User: The target is a MoaF-like domain-containing protein from the Chryseobacterium group, and the site is a stretch of strands with adjoining loops. The design is a helical minibinder of 86 residues.

Target sequence: MKQILFFLLTISIFLTSCDEKKQSKMEKQVLNKTELKDIIGKTYEFNYSDKYVYHIKFESDSTVNWKLVKGEFPGAREETDKYISTQINENVLFVSWVEKSGLGYCNIMDFNTNNLTTHARQDNSVFVNPGKFKEVK

Starting binder: SEEIRRRALKRVIKLIPDIIMEAQKAKQAGEFDPYNPSPIVKAAAADLKENAKHLTKKQQKMVYSWLDEHGAAQAVLDVVQEVIDQ

Computed backbone of the complex, before any changes:
């Protein structure tokens, strides 16, 4: 009976070692994760077909500054607005804000592909504006 | 006046999403006719014309370029061009 109990304890040690390897592999996958905290203080270029280009600075966990740097629009060209974010998965952020004009922007930022999908909305209308994003250094 | 222009610009900016959404919906359905858009778009174009005439020439051209780049119906672009030409 004591030898069987000792044998079970040694098996438990080997299982713990396997768990460490699996956990280490999971940590490597998590290290490629992009979260909201990783983008605070950074500026991103939102490029819509090389014709309308914005610089988006995530100033804090609650405010974003956007600036139209290419293209012409008769409304505001820069503004700081409150935003909300949702982590969709380990590398995809969903960030949204409303301009003072009432135009709403819902943006999916896919950090695996640098693909940007923007839904622009006001009142009862919405349209899709696909793009690309990259960090501005 | 500056107040009339400010109110007109606000209305123009609110009309833009309606126009682009209808264009995208029509394209997705295979029903996009750039020269004969829906009654909803025709009504929005008329409202756009009445407000865009109060904007500066520069602002009118910005509206034209934005609508063109985002796939608005040609009938809408022609309305804005008509305003620019006045």
């Amino acid at each position: 009976m004591k030898q069987i109990l000792f044998f079970l304890l040694t098996i438990s040690i080997f299982l713990t070692s396997c768990d460490e390897k699996k956990q280490s592999k999971m940590e490597k996958q998590v290290l490629n994760k992009t979260e909201l905290k990783d983008i605070i203080g950074k500026t991103y270029e939102f490029n819509y077909s090389d014709k309308y280009v914005y610089h988006i600075k995530f100033e804090s966990d609650s405010t974003v500054n956007w600036k139209l740097v290419k293209g012409e629009f008769p409304g505001a060209r820069e503004e700081t607005d409150k935003y909300i974010s949702t982590q969709i998965n380990e590398n995809v952020l969903f960030v949204s804000w409303v301009e003072k004009s009432g135009l709403g922007y819902c943006n999916i930022m896919d950090f695996n592909t640098n693909n940007l999908t923007t839904h622009a909305r006001q009142d009862n209308s919405v349209f899709v504006n696909p793009g690309k994003f990259k960090e501005v250094k | 006046s500056e107040e009339i222009r400010r109110r007109a610009l606000k209305r123009v900016i609110k009309l833009i999403p309606d126009i682009i959404m209808e264009a995208q919906k029509a394209k997705q359905a295979g029903e996009f006719d750039p020269y004969n858009p829906s009654p909803i778009v025709k009504a929005a174009a008329a409202d756009l014309k009445e407000n865009a005439k109060h904007l500066t020439k520069k602002q009118q051209k910005m509206v034209y370029s934005w609508l063109d780049e985002h796939g608005a119906a040609q009938a809408v672009l022609d309305v804005v061009q008509e305003v620019i030409d006045q």

Model: Binder helices 1 and 3 cover the target's aromatic Y52, F73 and F127, along with its loop residue P74. All structures and changes in binding here come from computation, not measurement.

User: Each step builds on the working design, the best so far. Give me a call on I16M with E69A: keep, cut, or indifferent?

Model: Keep; predicted binding improves greatly, making this the working design. On helix 1, M16 rests against target F73, which isoleucine only grazes. On helix 3, A69 gives up a salt bridge to target K51 but stays against K51 and Y52. Binder H70 also reaches target F127. Better nonpolar packing may explain the gain, but neither replacement is tested alone.

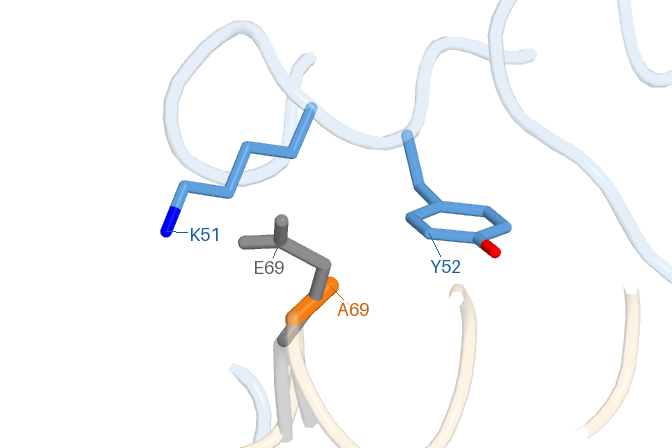
E69A beside target K51 and Y52, with the old side chain gray, the new one orange and target residues blue. Dashes in these pictures mark polar contacts in a single prediction; the discussion ignores those that don't recur across predictions.

User: Suppose someone swaps in Q59M. Is that an upgrade?

Model: No, more of a wash in the predictions, so Q59 stays. Either side chain lies against target P74 from helix 3.

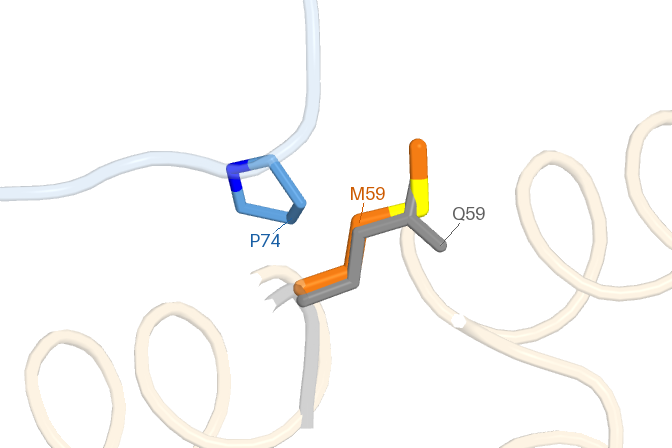
Q59M beside target P74.

User: Is the effect of S65Y with H70T on affinity positive, negative, or null?

Model: Strongly negative, as modelled. In the working design's helix 3, S65 skims target Y52 and E72, while H70 meets target Y52 and F127 and hydrogen-bonds to N129. The variant cannot be placed reliably, so crowding by tyrosine and loss of histidine's contacts are only possibilities.

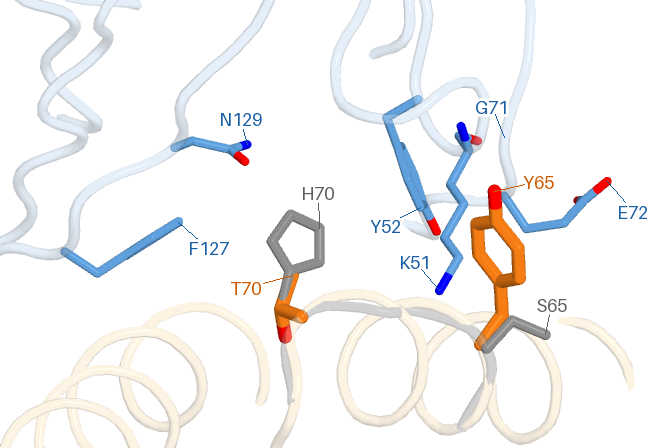
S65Y and H70T laid onto the earlier design's pose, with target K51, Y52, E72, F127 and N129.

User: Would you expect L9V to help the binder engage?

Model: No, predicted engagement seems unaffected, and L9 stays. The shorter valine on helix 1 hardly reaches target P74, suggesting that leucine's closer contact is dispensable.

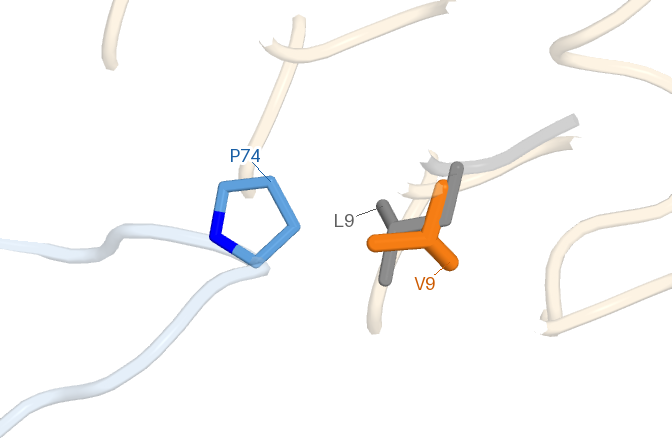
L9V beside target P74.

User: Evaluate I13V: better binder, worse binder, or equivalent?

Model: A worse binder, by prediction. Both side chains meet target F73 from helix 1, but valine is a carbon smaller and probably fits the ring less snugly.

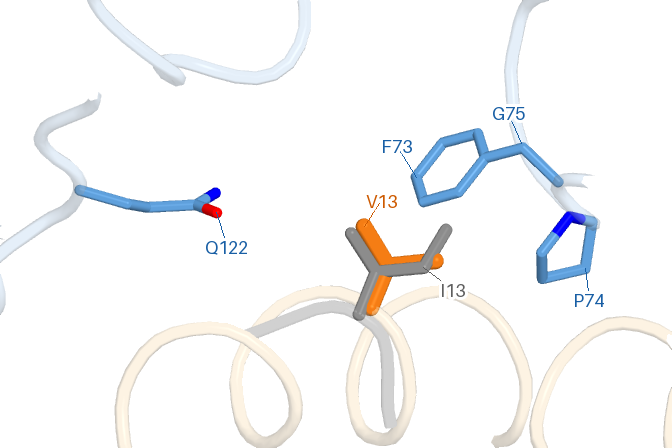
I13V with target F73, P74, G75 and Q122.

User: Can the variant with L9K and Q59F out-bind the working design?

Model: No, it is predicted to fall far short. F59 keeps the contact with target P74, while K9 only brushes it. Binder I13 and M16 both lose target F73, M16 shifts to P74, and binder P17 loses target Q122. Disturbed helix 1 packing is a plausible cause, though either replacement could be responsible.

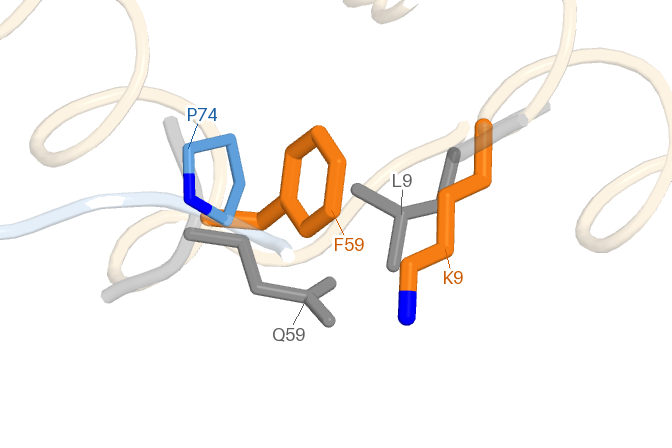
Q59F and L9K around target P74.

User: What is your call on I13A: keep, cut, or indifferent?

Model: Cut; computed binding worsens sharply. Alanine loses target F73 and merely grazes Q122. Binder M16 also leaves that ring, although binder W66 gains a backbone hydrogen bond with target Y52. The decline from isoleucine through valine to alanine suggests that position 13 needs nonpolar bulk.

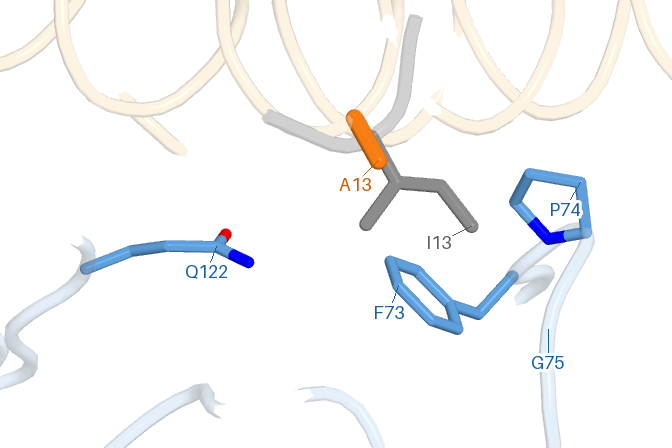
I13A with target F73, P74, G75 and Q122.

User: Would swapping in Q24Y be an upgrade?

Model: No, a large predicted downgrade. Q24 on helix 1 lies against target F127 and hydrogen-bonds to the backbone of V128. A bulky tyrosine may be unable to reproduce that amide's bond, but the variant has no dependable placement to confirm this.

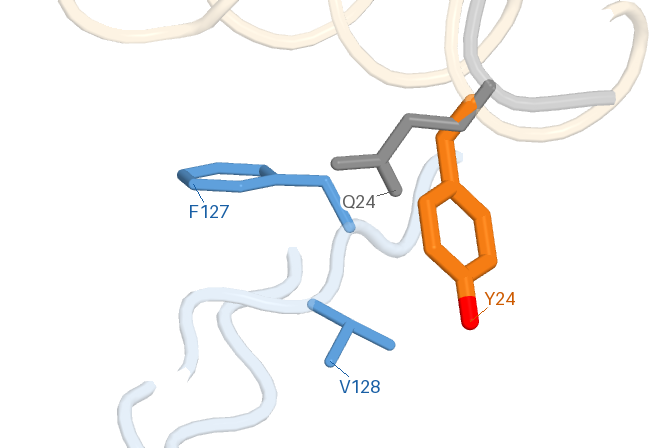
Q24Y beside target F127 and V128.

User: Is D18K positive, negative, or null for affinity?

Model: Positive in the predictions, so K18 joins the working design. Aspartate on helix 1 hydrogen-bonds to target S125, whereas lysine scarcely reaches it, so the contacts do not explain the gain. Removing a negative charge may suit a site that includes target D123.

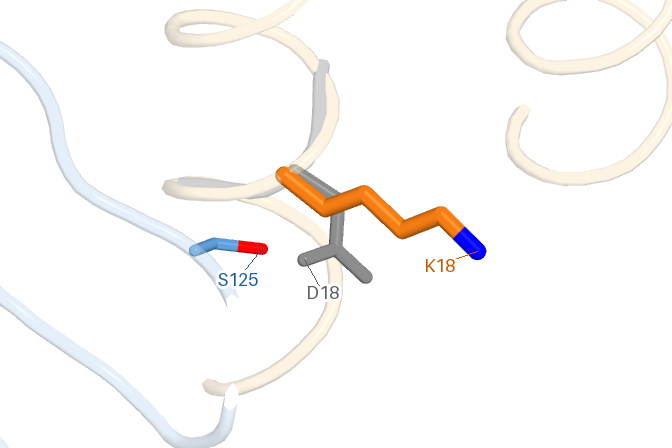
D18K beside target S125.

User: Should L9A, K18A and S65T together help engagement?

Model: No, they are expected to hinder it severely. A9 lets go of target P74, while binder positions 18 and 65 still only skim target S125 and Y52, respectively. Binder I13 slips from target F73 to P74, which binder Q59 loses. Leaving F73 may again matter, but no single replacement can be blamed.

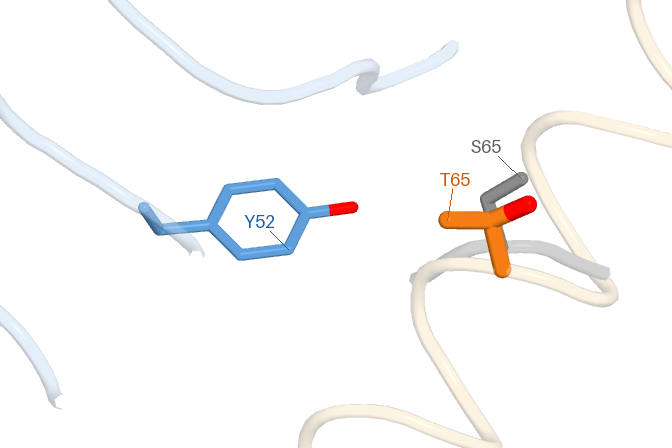
S65T beside target Y52.

User: Evaluate Q59M on this working design: better, worse, or equivalent?

Model: Equivalent, as computed, so Q59 remains. Both residues again touch target P74, and a less polar side chain brings no evident benefit.

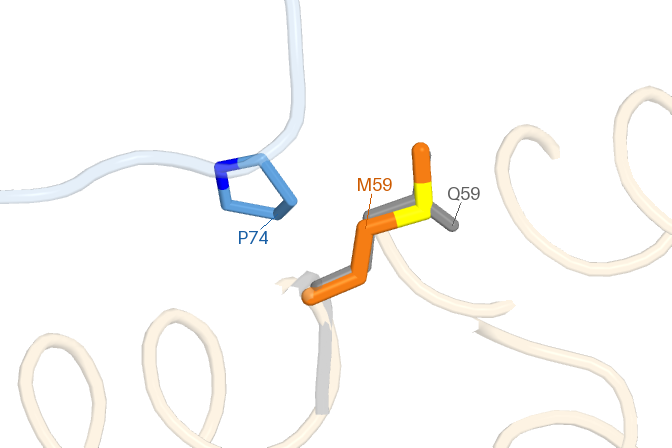
Q59M with target P74.

User: Can the P17F variant out-bind the working design?

Model: Yes, it is predicted to, and it becomes the working design. Proline contacts target Q122 and F127; phenylalanine instead reaches F73 and L103. Binder K14 gains a backbone hydrogen bond with target Q122, and binder M21 adds target A120 and R121. In exchange, binder W66, A69 and H70 lose their links to target F127, K51 and N129, respectively. The ring probably fills nonpolar space, and removing proline may also steady helix 1.

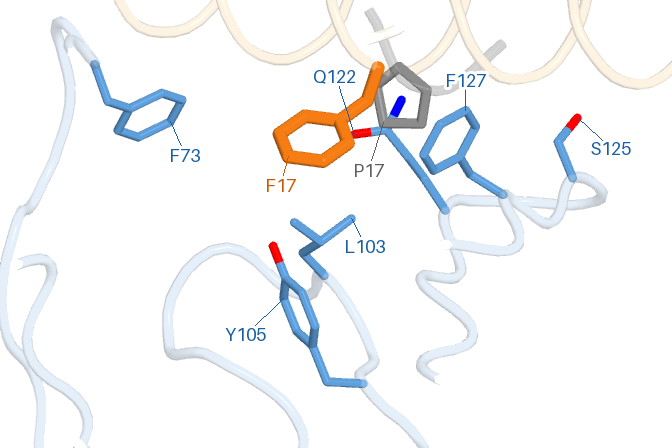
P17F among target F73, L103, Y105, Q122, S125 and F127.

User: Give me a call on K18Q: keep, cut, or indifferent?

Model: Indifferent; modelled binding is flat, and K18 stays. Lysine grazes target Q122 and glutamine grazes S125, while binder F17 shifts from target F73 to A120 and R121. Since a neutral residue does as well, the earlier gain here likely reflects losing aspartate more than adding positive charge.

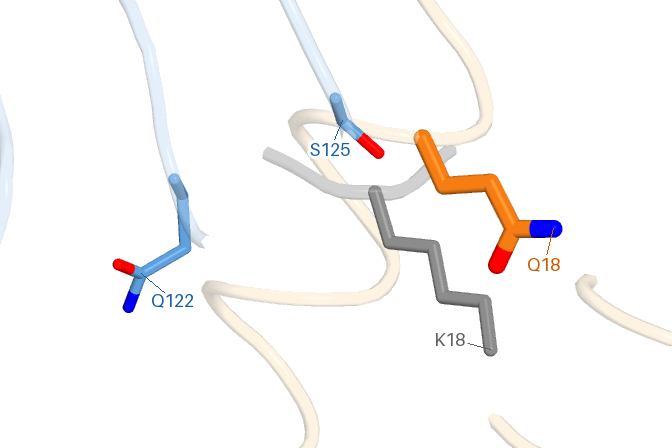
K18Q beside target Q122 and S125.

User: Suppose M62N goes in. Is that an upgrade?

Model: No, a predicted wash, leaving M62 in place. Asparagine on helix 3 keeps methionine's contacts with target E72, F73 and P74 and adds a hydrogen bond to the F73 backbone. That bond may only repay the cost of taking the amide out of water.

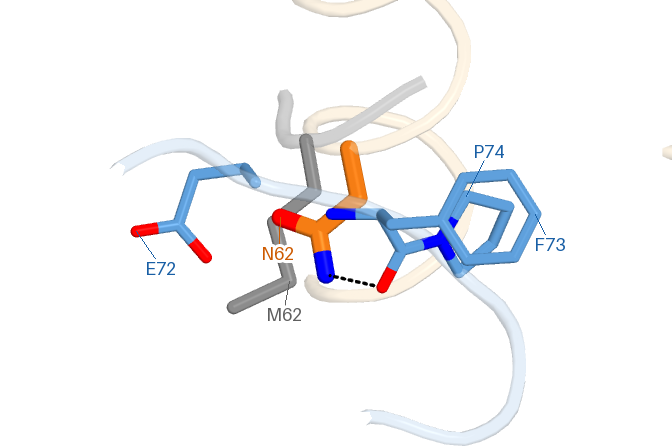
M62N against target E72, F73 and P74.

User: Is the effect of M62R positive, negative, or null?

Model: Null, by prediction, so it is not carried forward. Arginine touches the same loop residues and forms a salt bridge with target E72, but repulsion from nearby target R77 may cancel the benefit.

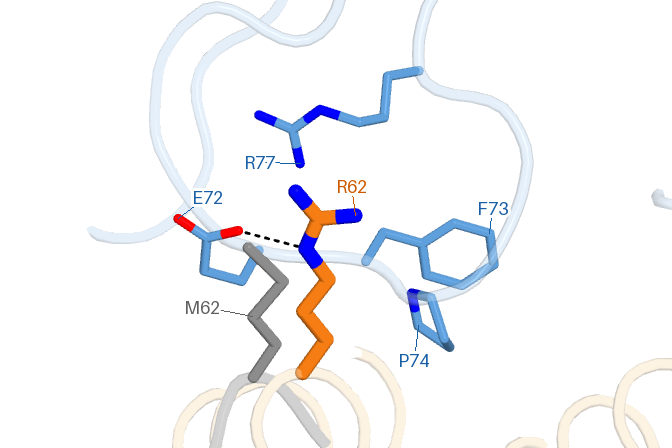
M62R with target E72, F73, P74 and R77.

User: Would you expect M21S, H54N and M62A together to help?

Model: Yes, they are expected to help, and all enter the working design. On helix 1, S21 trades methionine's broad contact with the target strands for a hydrogen bond to the backbone of target V126, still touching S125. A62 retains target E72, F73 and P74, and position 54 on helix 2 has no lasting contact either way. Binder I13 gains target L103, and binder F17 trades target F73 for A120. Smaller side chains may let the helices settle closer, but the credit belongs to the set.

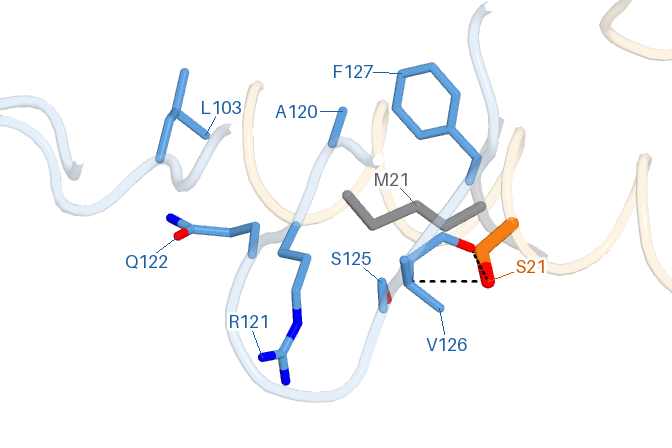
M21S with target L103, A120, R121, Q122, S125, V126 and F127.

User: Evaluate E31K with S65D: better, worse, or equivalent?

Model: Equivalent in predicted binding, so neither is kept. Binder loop position 31 makes no stable target contact with either charge, and D65, like serine, only skims target Y52 and E72.

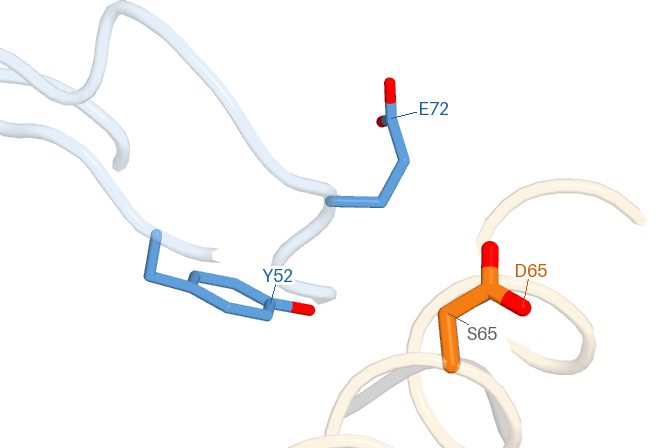
S65D beside target Y52 and E72.

User: Which design comes out best, and what does this target want?

Model: The best carries I16M, P17F, D18K, M21S, H54N, M62A and E69A. It is predicted to bind far better than the start, with a confidently modelled interface.

Final binder: SEEIRRRALKRVIKLMFKIISEAQKAKQAGEFDPYNPSPIVKAAAADLKENAKNLTKKQQKAVYSWLDAHGAAQAVLDVVQEVIDQ

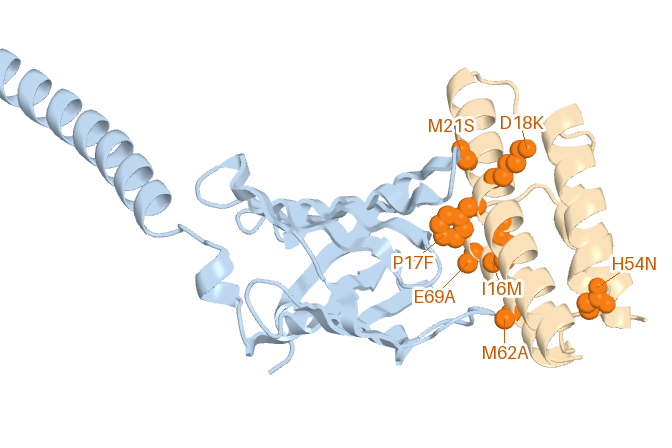
The whole final complex, with the target pale blue, the binder pale orange and side chains that differ from the start as orange spheres.

The predictions favor a substantial nonpolar face on helix 1: I13 and M16 against target F73, F17 against target L103 and F127, and I20 also on that last ring. Beside it, they favor polar S21 and Q24 bonding to the target backbone at V126 and V128, with binder K14 pairing with target D123.

On helix 3, the favored design holds the rings of W66 and H70 against target Y52 and F127, though neither is varied alone. Alanine suffices at binder positions 62 and 69, and extra polar bonds from position 62 bring no predicted gain.

The predictions argue against shrinking binder I13, placing tyrosine at 24, or keeping aspartate at 18 or proline at 17. They also disfavor S65Y with H70T, and combinations that pull binder I13 away from target F73.